# Designing a nanobody against rice succinate dehydrogenase subunit 5

The target is mitochondrial succinate dehydrogenase subunit 5 from Oryza sativa subsp. japonica.

Target sequence: SSNEKHLPAISDPEVESAFKDLMAASWTGLPDSLVIEAKKAASKATDDKAGKEALLNVFRAAEACEEFGGVLVTLRMALDDLCGITGENVGPLPGYIEDAVKSAYKRYMKYLESFGPEENYLRKKVENELGTKMIHLKMRCSGVGSEWGKITLIGTSGISGSYVELRA

Starting nanobody, numbered sequentially along the chain: EVQLVESGGGVVQPGGSLRLSCAASGFTLGNYILYWYRQAAGIERELIARIAGFSNTEYVDSVKGRFTISRDNSENTMYLQMNSLRAEDTGLYYCAADRPLKLGDDELDYWGQGTLVTVSS

Backbone model:
């Protein structure tokens, strides 16, 4: 379980409840009831402006992570389709797939780096929600690279030369 | 319609102050990393300040200690407080926004049209 260290102080009970429910939820598929709860709490007239902003920050992160997590799943599925379940279909990755994977990692790191010291709880939650998906995507890419290595081991000139060497 | 609109530019003497505003319409700034750029005549557009999240700020060395970037999500607006202005700060100032969690190139999602700052003796 996560530590409560550095969590925002929230005084309005409805805002606090929505915040906690969002922090506890999986962001892979936000339930409609949770989204409704968050929106209702965010639109409430309250003197707890800081608590309301904290709720909005978590809600924005949850929506962003749900969307991007879907992109990562789509990329992994595309890799699976190209390579087969066990990697039986080996060959160079198409350029557009390589670019998408690099972009996804760059964007994930950019987002993590965007959190300041007061938002470490949110950075940690984002890492929990997207980090596994990023690791799985990286492992699929590494596995494909290993399959490319197997192909080059068959090379005729003694000749574990990489595909890159053929281009030089 | 999606827009970023800068305001607050003008003519000021060296040592003076200005506060630039960047108001967003058609989208919510809260999901975005926000930037101020400036462009002096004959020079490429230069990143000068960046704010991510609530308070994660970065500045180019030439404006550190003089400029402060901030955001007010309730007003859907970003600000640049410019103090101790110098002649070399003269230029066209642009705000920009980028949503980090997306696939694509490094181009920023939205740009304003710019607001002119002239520091004249």
């Amino acid at each position: 379980s996560s530590n409560e260290k550095h969590l925002p102080a929230i005084s309005d009970p409805e805002v606090e409840s929505a915040f906690k429910d969002l922090m506890a939820a999986s962001w892979t598929g936000l339930p409609d009831s949770l989204v409704i709860e968050a929106k209702k709490a965010a639109s409430k007239a309250t003197d707890d402006k800081a608590g309301k902003e904290a709720l909005l920050n978590v809600f924005r992160a949850a929506e962003a992570c749900e969307e991007f997590g879907g992109v990562l799943v789509t990329l992994r599925m595309a890799l699976d389709d190209l390579c087969g379940i066990t990697g039986e279909n080996v060959g160079p990755l198409p350029g557009y797939i390589e670019d998408a994977v690099k972009s996804a990692y760059k964007r994930y790191m950019k987002y993590l780096e965007s959190f300041g010291p007061e938002e470490n709880y949110l950075r940690k939650k984002v890492e929990n929600e997207l980090g596994t998906k990023m690791i799985h995507l990286k492992m699929r890419c590494s596995g494909v690279g290993s399959e490319w290595g197997k192909i080059t081991l068959i090379g005729t000139s003694g000749i574990s030369g990489s595909y890159v060497e053929l281009r030089a | 319609e999606v827009q970023l609109v800068e305001s607050g530019g003008g003519v000021v003497q060296p040592g003076g102050s200005l506060r630039l505003s960047c108001a967003a319409s058609g989208f919510t700034l809260g999901n975005y990393i926000l930037y101020w750029y400036r462009q002096a005549a004959g020079i490429e557009r230069e990143l000068i300040a960046r704010i991510a999240g609530f308070s994660n700020t970065e500045y180019v060395d030439s404006v550190k200690g003089r400029f402060t970037i901030s955001r007010d999500n309730s007003e859907n607006t970003m600000y640049l407080q410019m103090n101790s202005l110098r002649a070399e700060d003269t230029g066209l100032y642009y705000c920009a926004a980028d949503r980090p969690l997306k696939l694509g190139d490094d181009e920023l999602d939205y740009w304003g049209q710019g607001t002119l700052v002239t520091v004249s003796s």

All structures and outcomes here are computed predictions, with no measured affinities behind them.

## Step 1: Asn31→Ala, Tyr35→Asp and Lys102→Trp

Together, Asn31→Ala, Tyr35→Asp and Lys102→Trp are predicted to destabilize the complex greatly compared with the starting design, which stays the reference (the best design so far). Originally, Asn31 rests against target Arg60, Tyr35 grazes target Lys110, and Lys102 lies beside target Arg107. The variant has no reliable pose, so contacts cannot show which change is responsible.

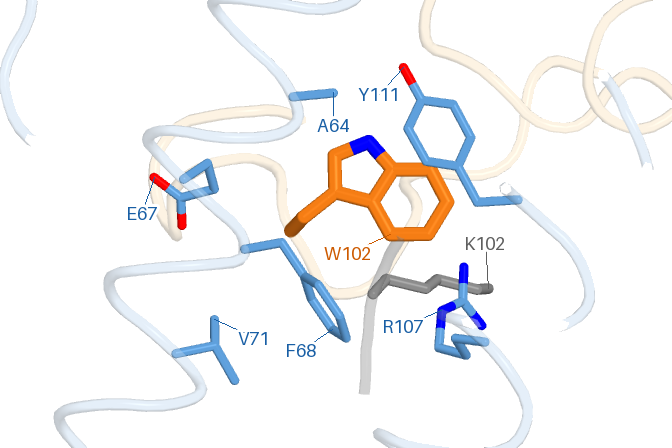
Lys102→Trp, with the old side chain gray, the new one orange, and target residues including Phe68, Arg107 and Tyr111 blue. Each close-up shows one of several predicted models, with close polar atoms joined by dashes; only those that persist from model to model count as bonds in the text.

## Step 2: Leu101→Lys

Leu101→Lys in CDR3 is predicted to destabilize the complex severely. The leucine nestles among target Ala64, Cys65, Phe68, Tyr111 and Leu130, whereas the lysine variant cannot be placed with confidence. Burying a charge in this largely nonpolar patch is probably too costly.

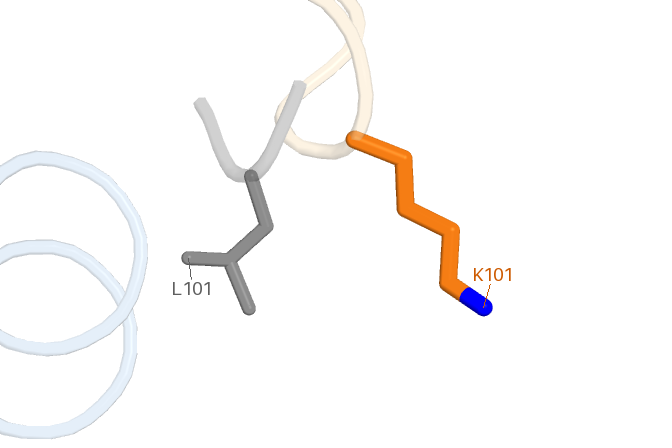
Leu101→Lys, with the old binder laid onto the new pose.

## Step 3: Ala52→Gln

With Ala52→Gln in CDR2, the prediction is a destabilized complex. Alanine sits against target Ser114; glutamine hydrogen-bonds to it and reaches target Tyr111. However, binder Asp98 loses its salt bridge to target Lys110, and binder Leu101 leaves target Leu130. The longer side chain may shift the binder's seating.

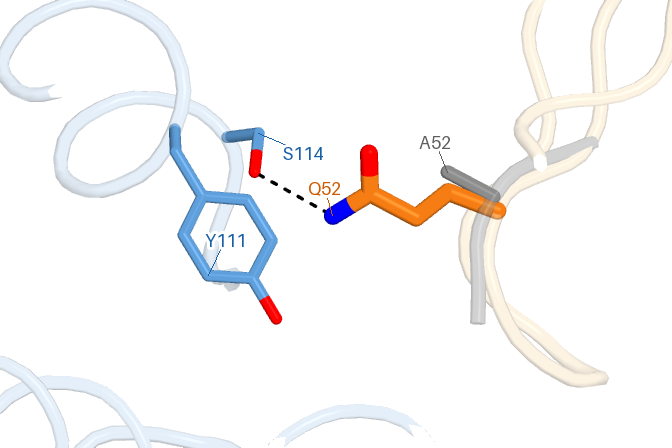
Ala52→Gln near target Tyr111 and Ser114, with the old binder laid onto the new pose.

## Step 4: Gly53→Ala, Glu58→Lys and Lys102→Tyr

Gly53→Ala, Glu58→Lys and Lys102→Tyr are jointly predicted to stabilize the complex, and this design becomes the reference. In CDR2, Ala53 gains a backbone hydrogen bond to target Arg60, and neighboring Phe54 now meets target Asn57 and Tyr111. Position 58 has no lasting contact before or after.

In CDR3, Tyr102 removes a positive charge from beside target Arg107 and bonds to that arginine through its backbone. Reduced repulsion and a better seated CDR2 are both plausible causes, but their effects cannot be separated.

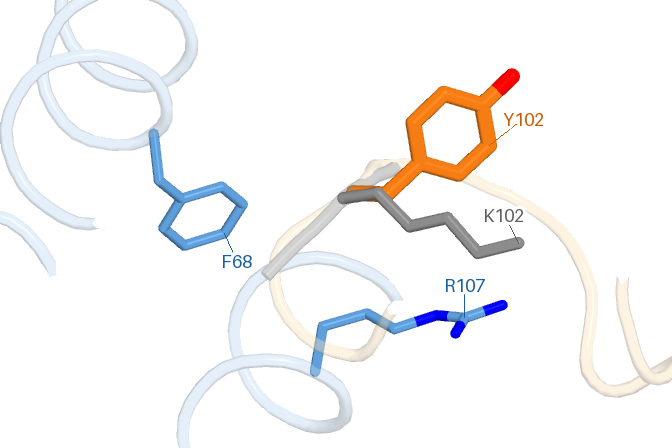
Lys102→Tyr with target Phe68 and Arg107.

## Step 5: Asp98→Glu and Leu103→Ile

The CDR3 changes Asp98→Glu and Leu103→Ile are predicted to stabilize the complex slightly, and both enter the reference. Glu98 preserves the salt bridges to target Arg107 and Lys110. Ile103 keeps leucine's contacts with target Phe68, Val71, Ser103 and Ala104 and adds Ala100. Its branching may suit this surface between helices, though either change could supply the gain.

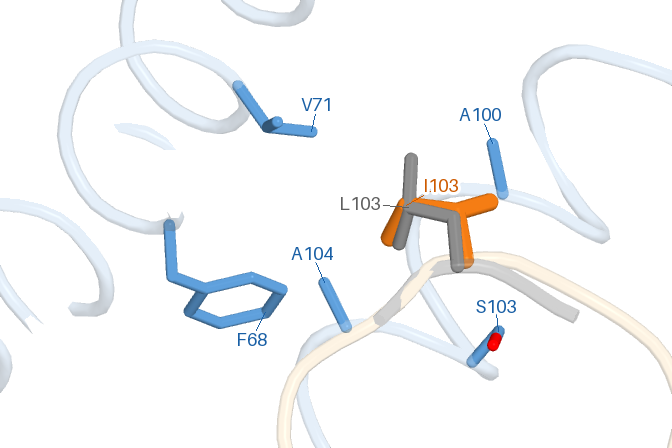
Leu103→Ile among target Phe68, Val71, Ala100, Ser103 and Ala104.

## Step 6: Asn31→Leu and Asn56→Tyr

Pairing Asn31→Leu with Asn56→Tyr is predicted to destabilize the complex strongly. In CDR1, leucine loses the asparagine's hydrogen bond to the backbone of target Arg60, and binder Gly30 also releases that residue. In CDR2, Tyr56 trades target Ser114 for the adjoining Phe115, Gly116 and Pro117. The new packing apparently cannot repay the lost polar contacts.

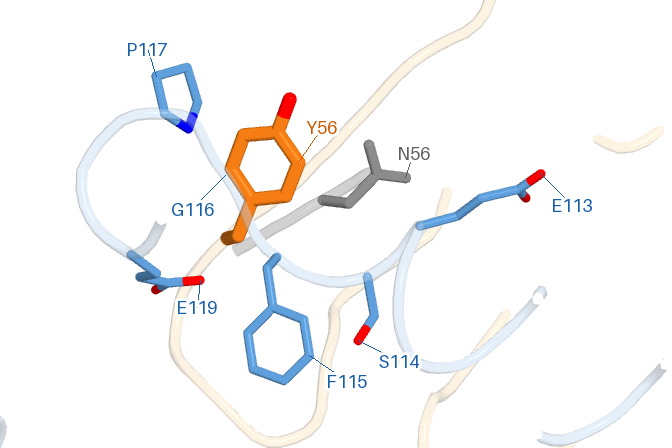
Asn56→Tyr beside target Ser114, Phe115, Gly116 and Pro117.

## Step 7: Leu29→Ile

Leu29→Ile in CDR1 leaves predicted stability essentially unchanged and is not kept. Neither side chain steadily touches the target. Some contacts made by binder Asn31 and Ile103 disappear without evident cost.

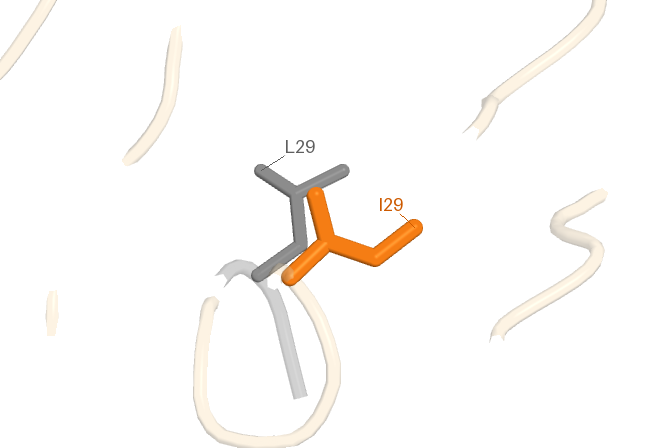
Leu29→Ile, with no target residue close enough to draw.

## Step 8: Phe54→Tyr and Ser55→Gly

A large destabilization is predicted for Phe54→Tyr with Ser55→Gly. Tyr54 retains most of the ring's packing and adds hydrogen bonds to target Tyr111 and the Ala61 backbone. Gly55, however, loses serine's bonds to target Glu119 and the backbones of Ser114 and Gly116. Losing this network and loosening CDR2 may explain the result, although the tyrosine could contribute.

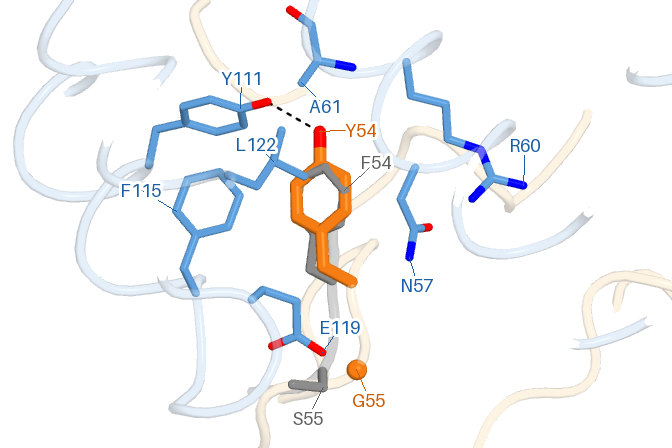
Phe54→Tyr and Ser55→Gly, with target residues including Ala61, Tyr111 and Glu119.

## Step 9: Phe54→Tyr, Tyr102→Arg and Asp106→Ser

Combining Phe54→Tyr, Tyr102→Arg and Asp106→Ser is predicted to destabilize the complex greatly. Tyr54 keeps the ring's contacts and bonds to target Tyr111. Arg102 returns a positive charge to the vicinity of target Arg107, while Ser106 gives up salt bridges to target Lys106 and Arg107. A poorer charge match with this basic helix is a likely cause.

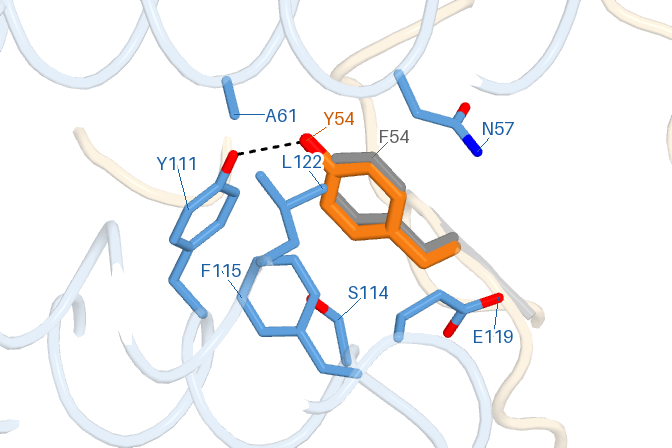
Phe54→Tyr amid target residues including Asn57, Tyr111, Phe115 and Leu122.

## Step 10: Arg99→Lys

Arg99→Lys in CDR3 is predicted to leave the complex about as stable as before, so the reference stands. Arginine has no persistent contact in the reference, whereas lysine forms a salt bridge with target Glu67. Hydrogen bonds lost at binder Asn31 and Ser55 may cancel that gain.

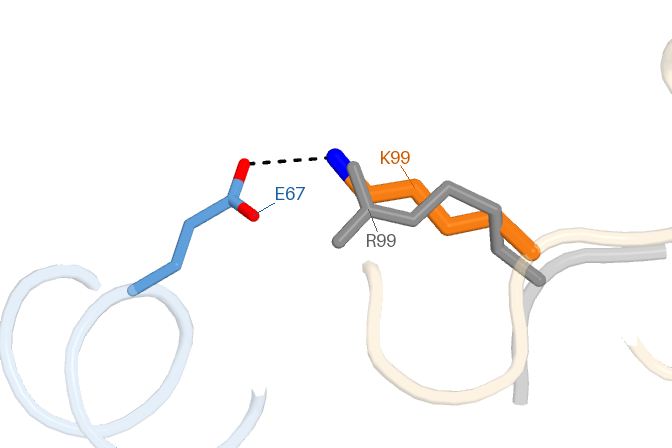
Arg99→Lys with target Glu67.

## Step 11: Leu101→Phe and Gly104→Asp

Leu101→Phe and Gly104→Asp together are predicted to destabilize the complex. Like leucine, Phe101 touches target Ala64, Phe68, Arg107 and Tyr111. Asp104 loses glycine's backbone hydrogen bonds to target Ser103 and Arg107. The loop may need glycine to approach this helix closely, or the larger ring may displace its neighbors.

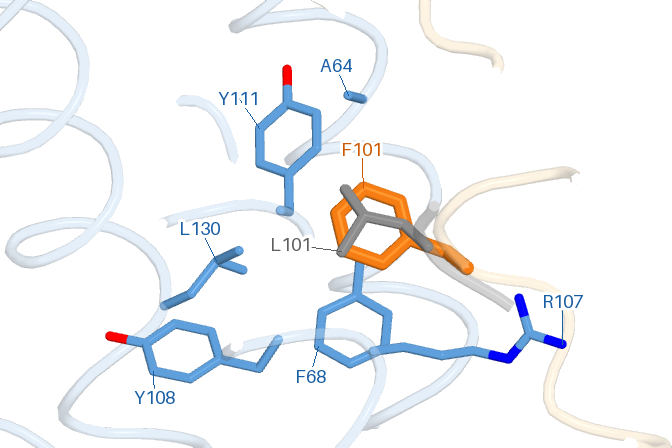
Leu101→Phe with target residues including Ala64, Phe68, Arg107 and Tyr111.

## Step 12: Asn31→Ser, Phe54→Tyr and Ile103→Leu

For Asn31→Ser, Phe54→Tyr and Ile103→Leu, the computed result is a destabilized complex. Ser31 only brushes target Arg60, losing asparagine's bond to its backbone. Leu103 exchanges target Phe68 for Leu75. Tyr54 adds hydrogen bonds to target Ala61 and Tyr111, but these apparently do not outweigh the disturbances in CDR1 and CDR3.

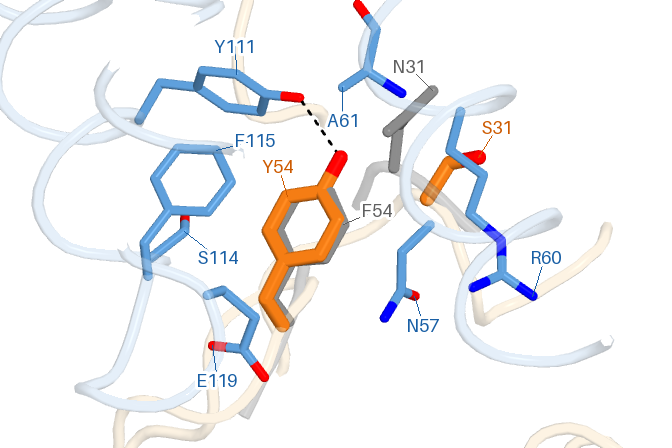
Phe54→Tyr and Asn31→Ser, with target residues including Arg60, Ala61 and Tyr111.

## Step 13: Phe54→Gln and Ile103→Trp

Phe54→Gln with Ile103→Trp is predicted to destabilize the complex severely. Gln54 abandons the ring's contacts with target Asn57, Tyr111, Ser114, Phe115 and Leu122 and meets Glu119 instead. Trp103, despite its size, loses target Phe68 and Ser103. One side chain is probably too polar for its site, and the other may be too bulky.

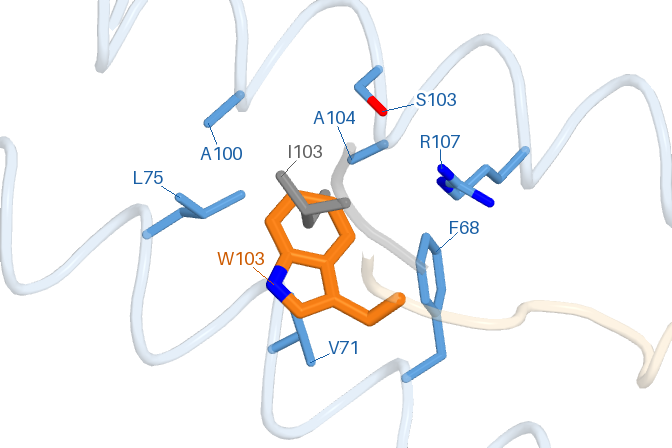
Ile103→Trp with target residues including Phe68, Val71, Ala100 and Ala104.

## Step 14: Ala53→Gly, Phe54→Tyr and Ile103→Leu

Ala53→Gly, Phe54→Tyr and Ile103→Leu bring a large predicted destabilization. In the reference, Ala53 bonds to target Arg60 through its backbone, while Phe54 and Ile103 occupy separate, largely nonpolar patches. No dependable pose emerges for the variant, so contacts do not explain why such conservative changes cost so much.

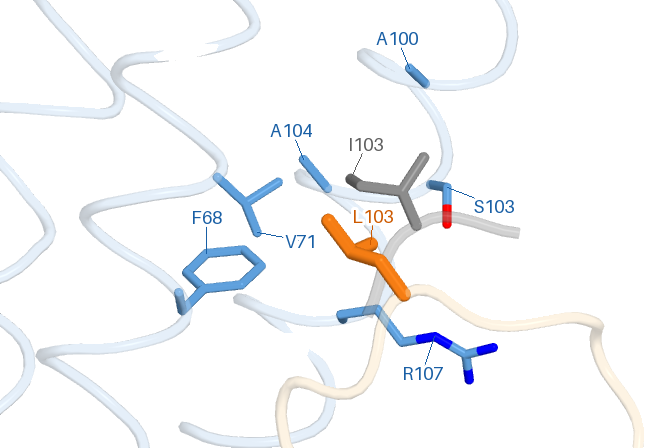
Ile103→Leu with target residues including Phe68, Val71 and Ala104.

## Step 15: Asn31→Trp and Leu101→Arg

Introducing Asn31→Trp and Leu101→Arg is predicted to destabilize the complex greatly. The changes replace a small polar partner of target Arg60 and the leucine lying against target Phe68 and Tyr111. The new pose is uncertain, but the result echoes Leu101→Lys and suggests that positive charge is unwelcome at binder position 101.

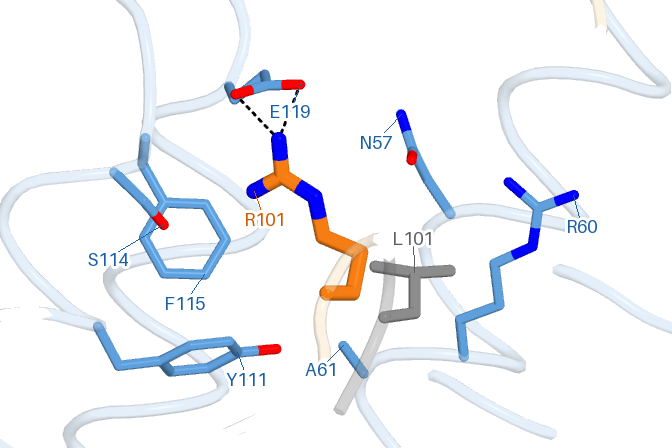
Leu101→Arg with target residues including Arg60, Tyr111 and Glu119, the old binder laid onto the new pose.

## Step 16: Ser55→Lys

On its own, Ser55→Lys is predicted to destabilize the complex. Serine's hydrogen bonds to target Ser114, Gly116 and Glu119 give way to a glancing contact with Ser114, and no salt bridge forms with Glu119. Together with step 8, this suggests that the site favors a short hydrogen-bonding side chain.

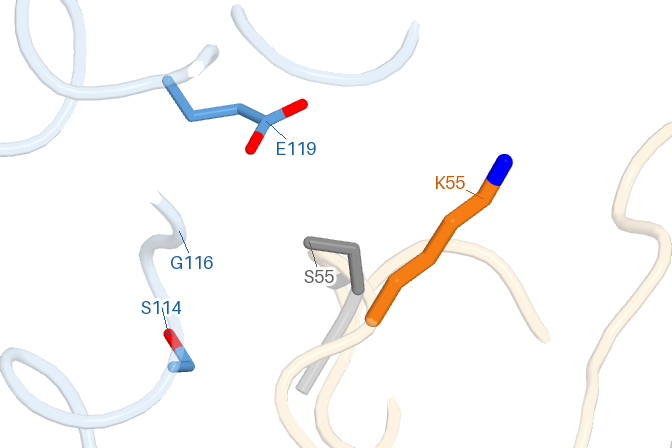
Ser55→Lys with target Ser114, Gly116 and Glu119.

## Step 17: Leu108→Ile

Leu108→Ile in CDR3 is predicted to stabilize the complex and joins the reference. Neither residue makes a sustained contact with the target, so the contacts offer no explanation. An effect on the loop's shape is possible.

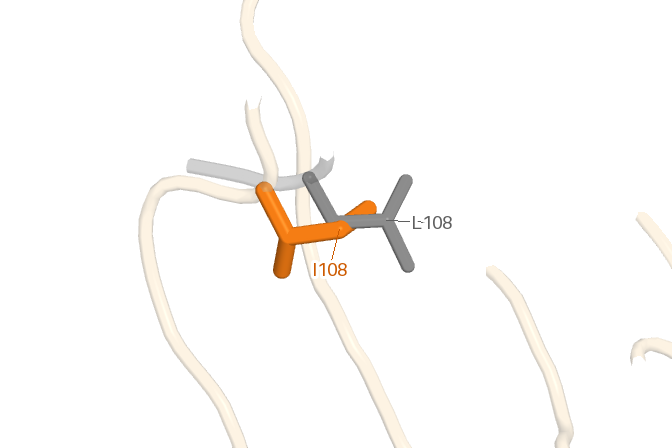
Leu108→Ile, with no target residue near enough to show.

## Step 18: Asn56→Arg

A slight stabilization is predicted for Asn56→Arg, which is carried forward. Arg56 keeps the backbone-to-backbone hydrogen bond with target Ser114 and swaps contact with target Glu113 for Gly116. A closer fit to this target loop may help, even though binder Glu98 loses its salt bridge to target Lys110.

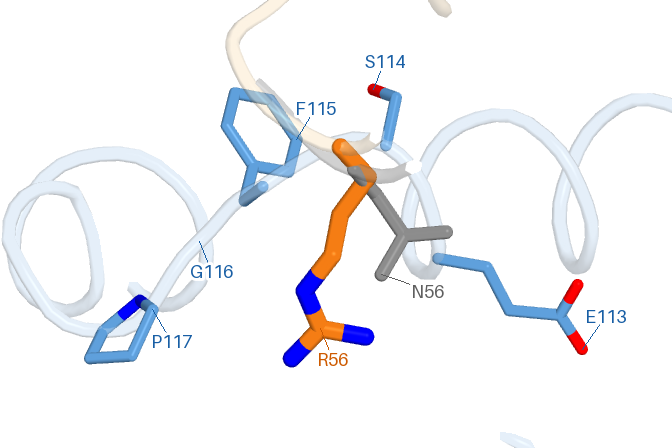
Asn56→Arg beside target Glu113, Ser114, Phe115, Gly116 and Pro117.

## The resulting design

The best design overall carries Gly53→Ala, Asn56→Arg, Glu58→Lys, Asp98→Glu, Lys102→Tyr, Leu103→Ile and Leu108→Ile. Its complex is predicted to be far more stable than the starting one, with a confidently modelled interface.

Final sequence: EVQLVESGGGVVQPGGSLRLSCAASGFTLGNYILYWYRQAAGIERELIARIAAFSRTKYVDSVKGRFTISRDNSENTMYLQMNSLRAEDTGLYYCAAERPLYIGDDEIDYWGQGTLVTVSS

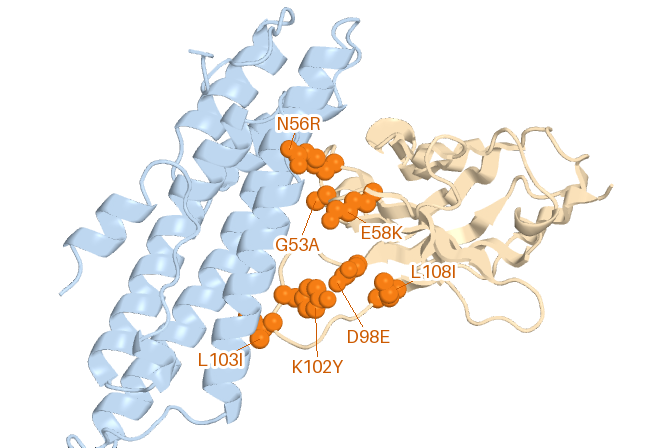
The whole final complex, with the target pale blue, the binder pale orange and the changed side chains as orange spheres.

## What this target wants from a binder

The predictions favor nonpolar anchors of well-matched size. Binder Phe54 lies against target Tyr111, Phe115 and Leu122, binder Leu101 against target Ala64, Phe68 and Tyr111, and binder Ile103 against target Phe68, Val71 and Ala104.

Around these anchors, they favor small residues that allow close hydrogen bonding: binder Gly30 and Ala53 at target Arg60, binder Ser55 at target Ser114, Gly116 and Glu119, and binder Gly104 at target Ser103 and Arg107. Facing the target's basic Lys106 and Arg107, they favor an acidic residue at binder position 106 and a neutral tyrosine at 102.

The predictions argue against positive charge at binder position 101, and probably 102, and against replacing Ser55. Every design with Tyr54 or a replacement for Asn31 also fares worse, although those changes never appear alone. An added hydrogen bond or salt bridge is therefore best judged alongside what the rest of the modelled interface gives up.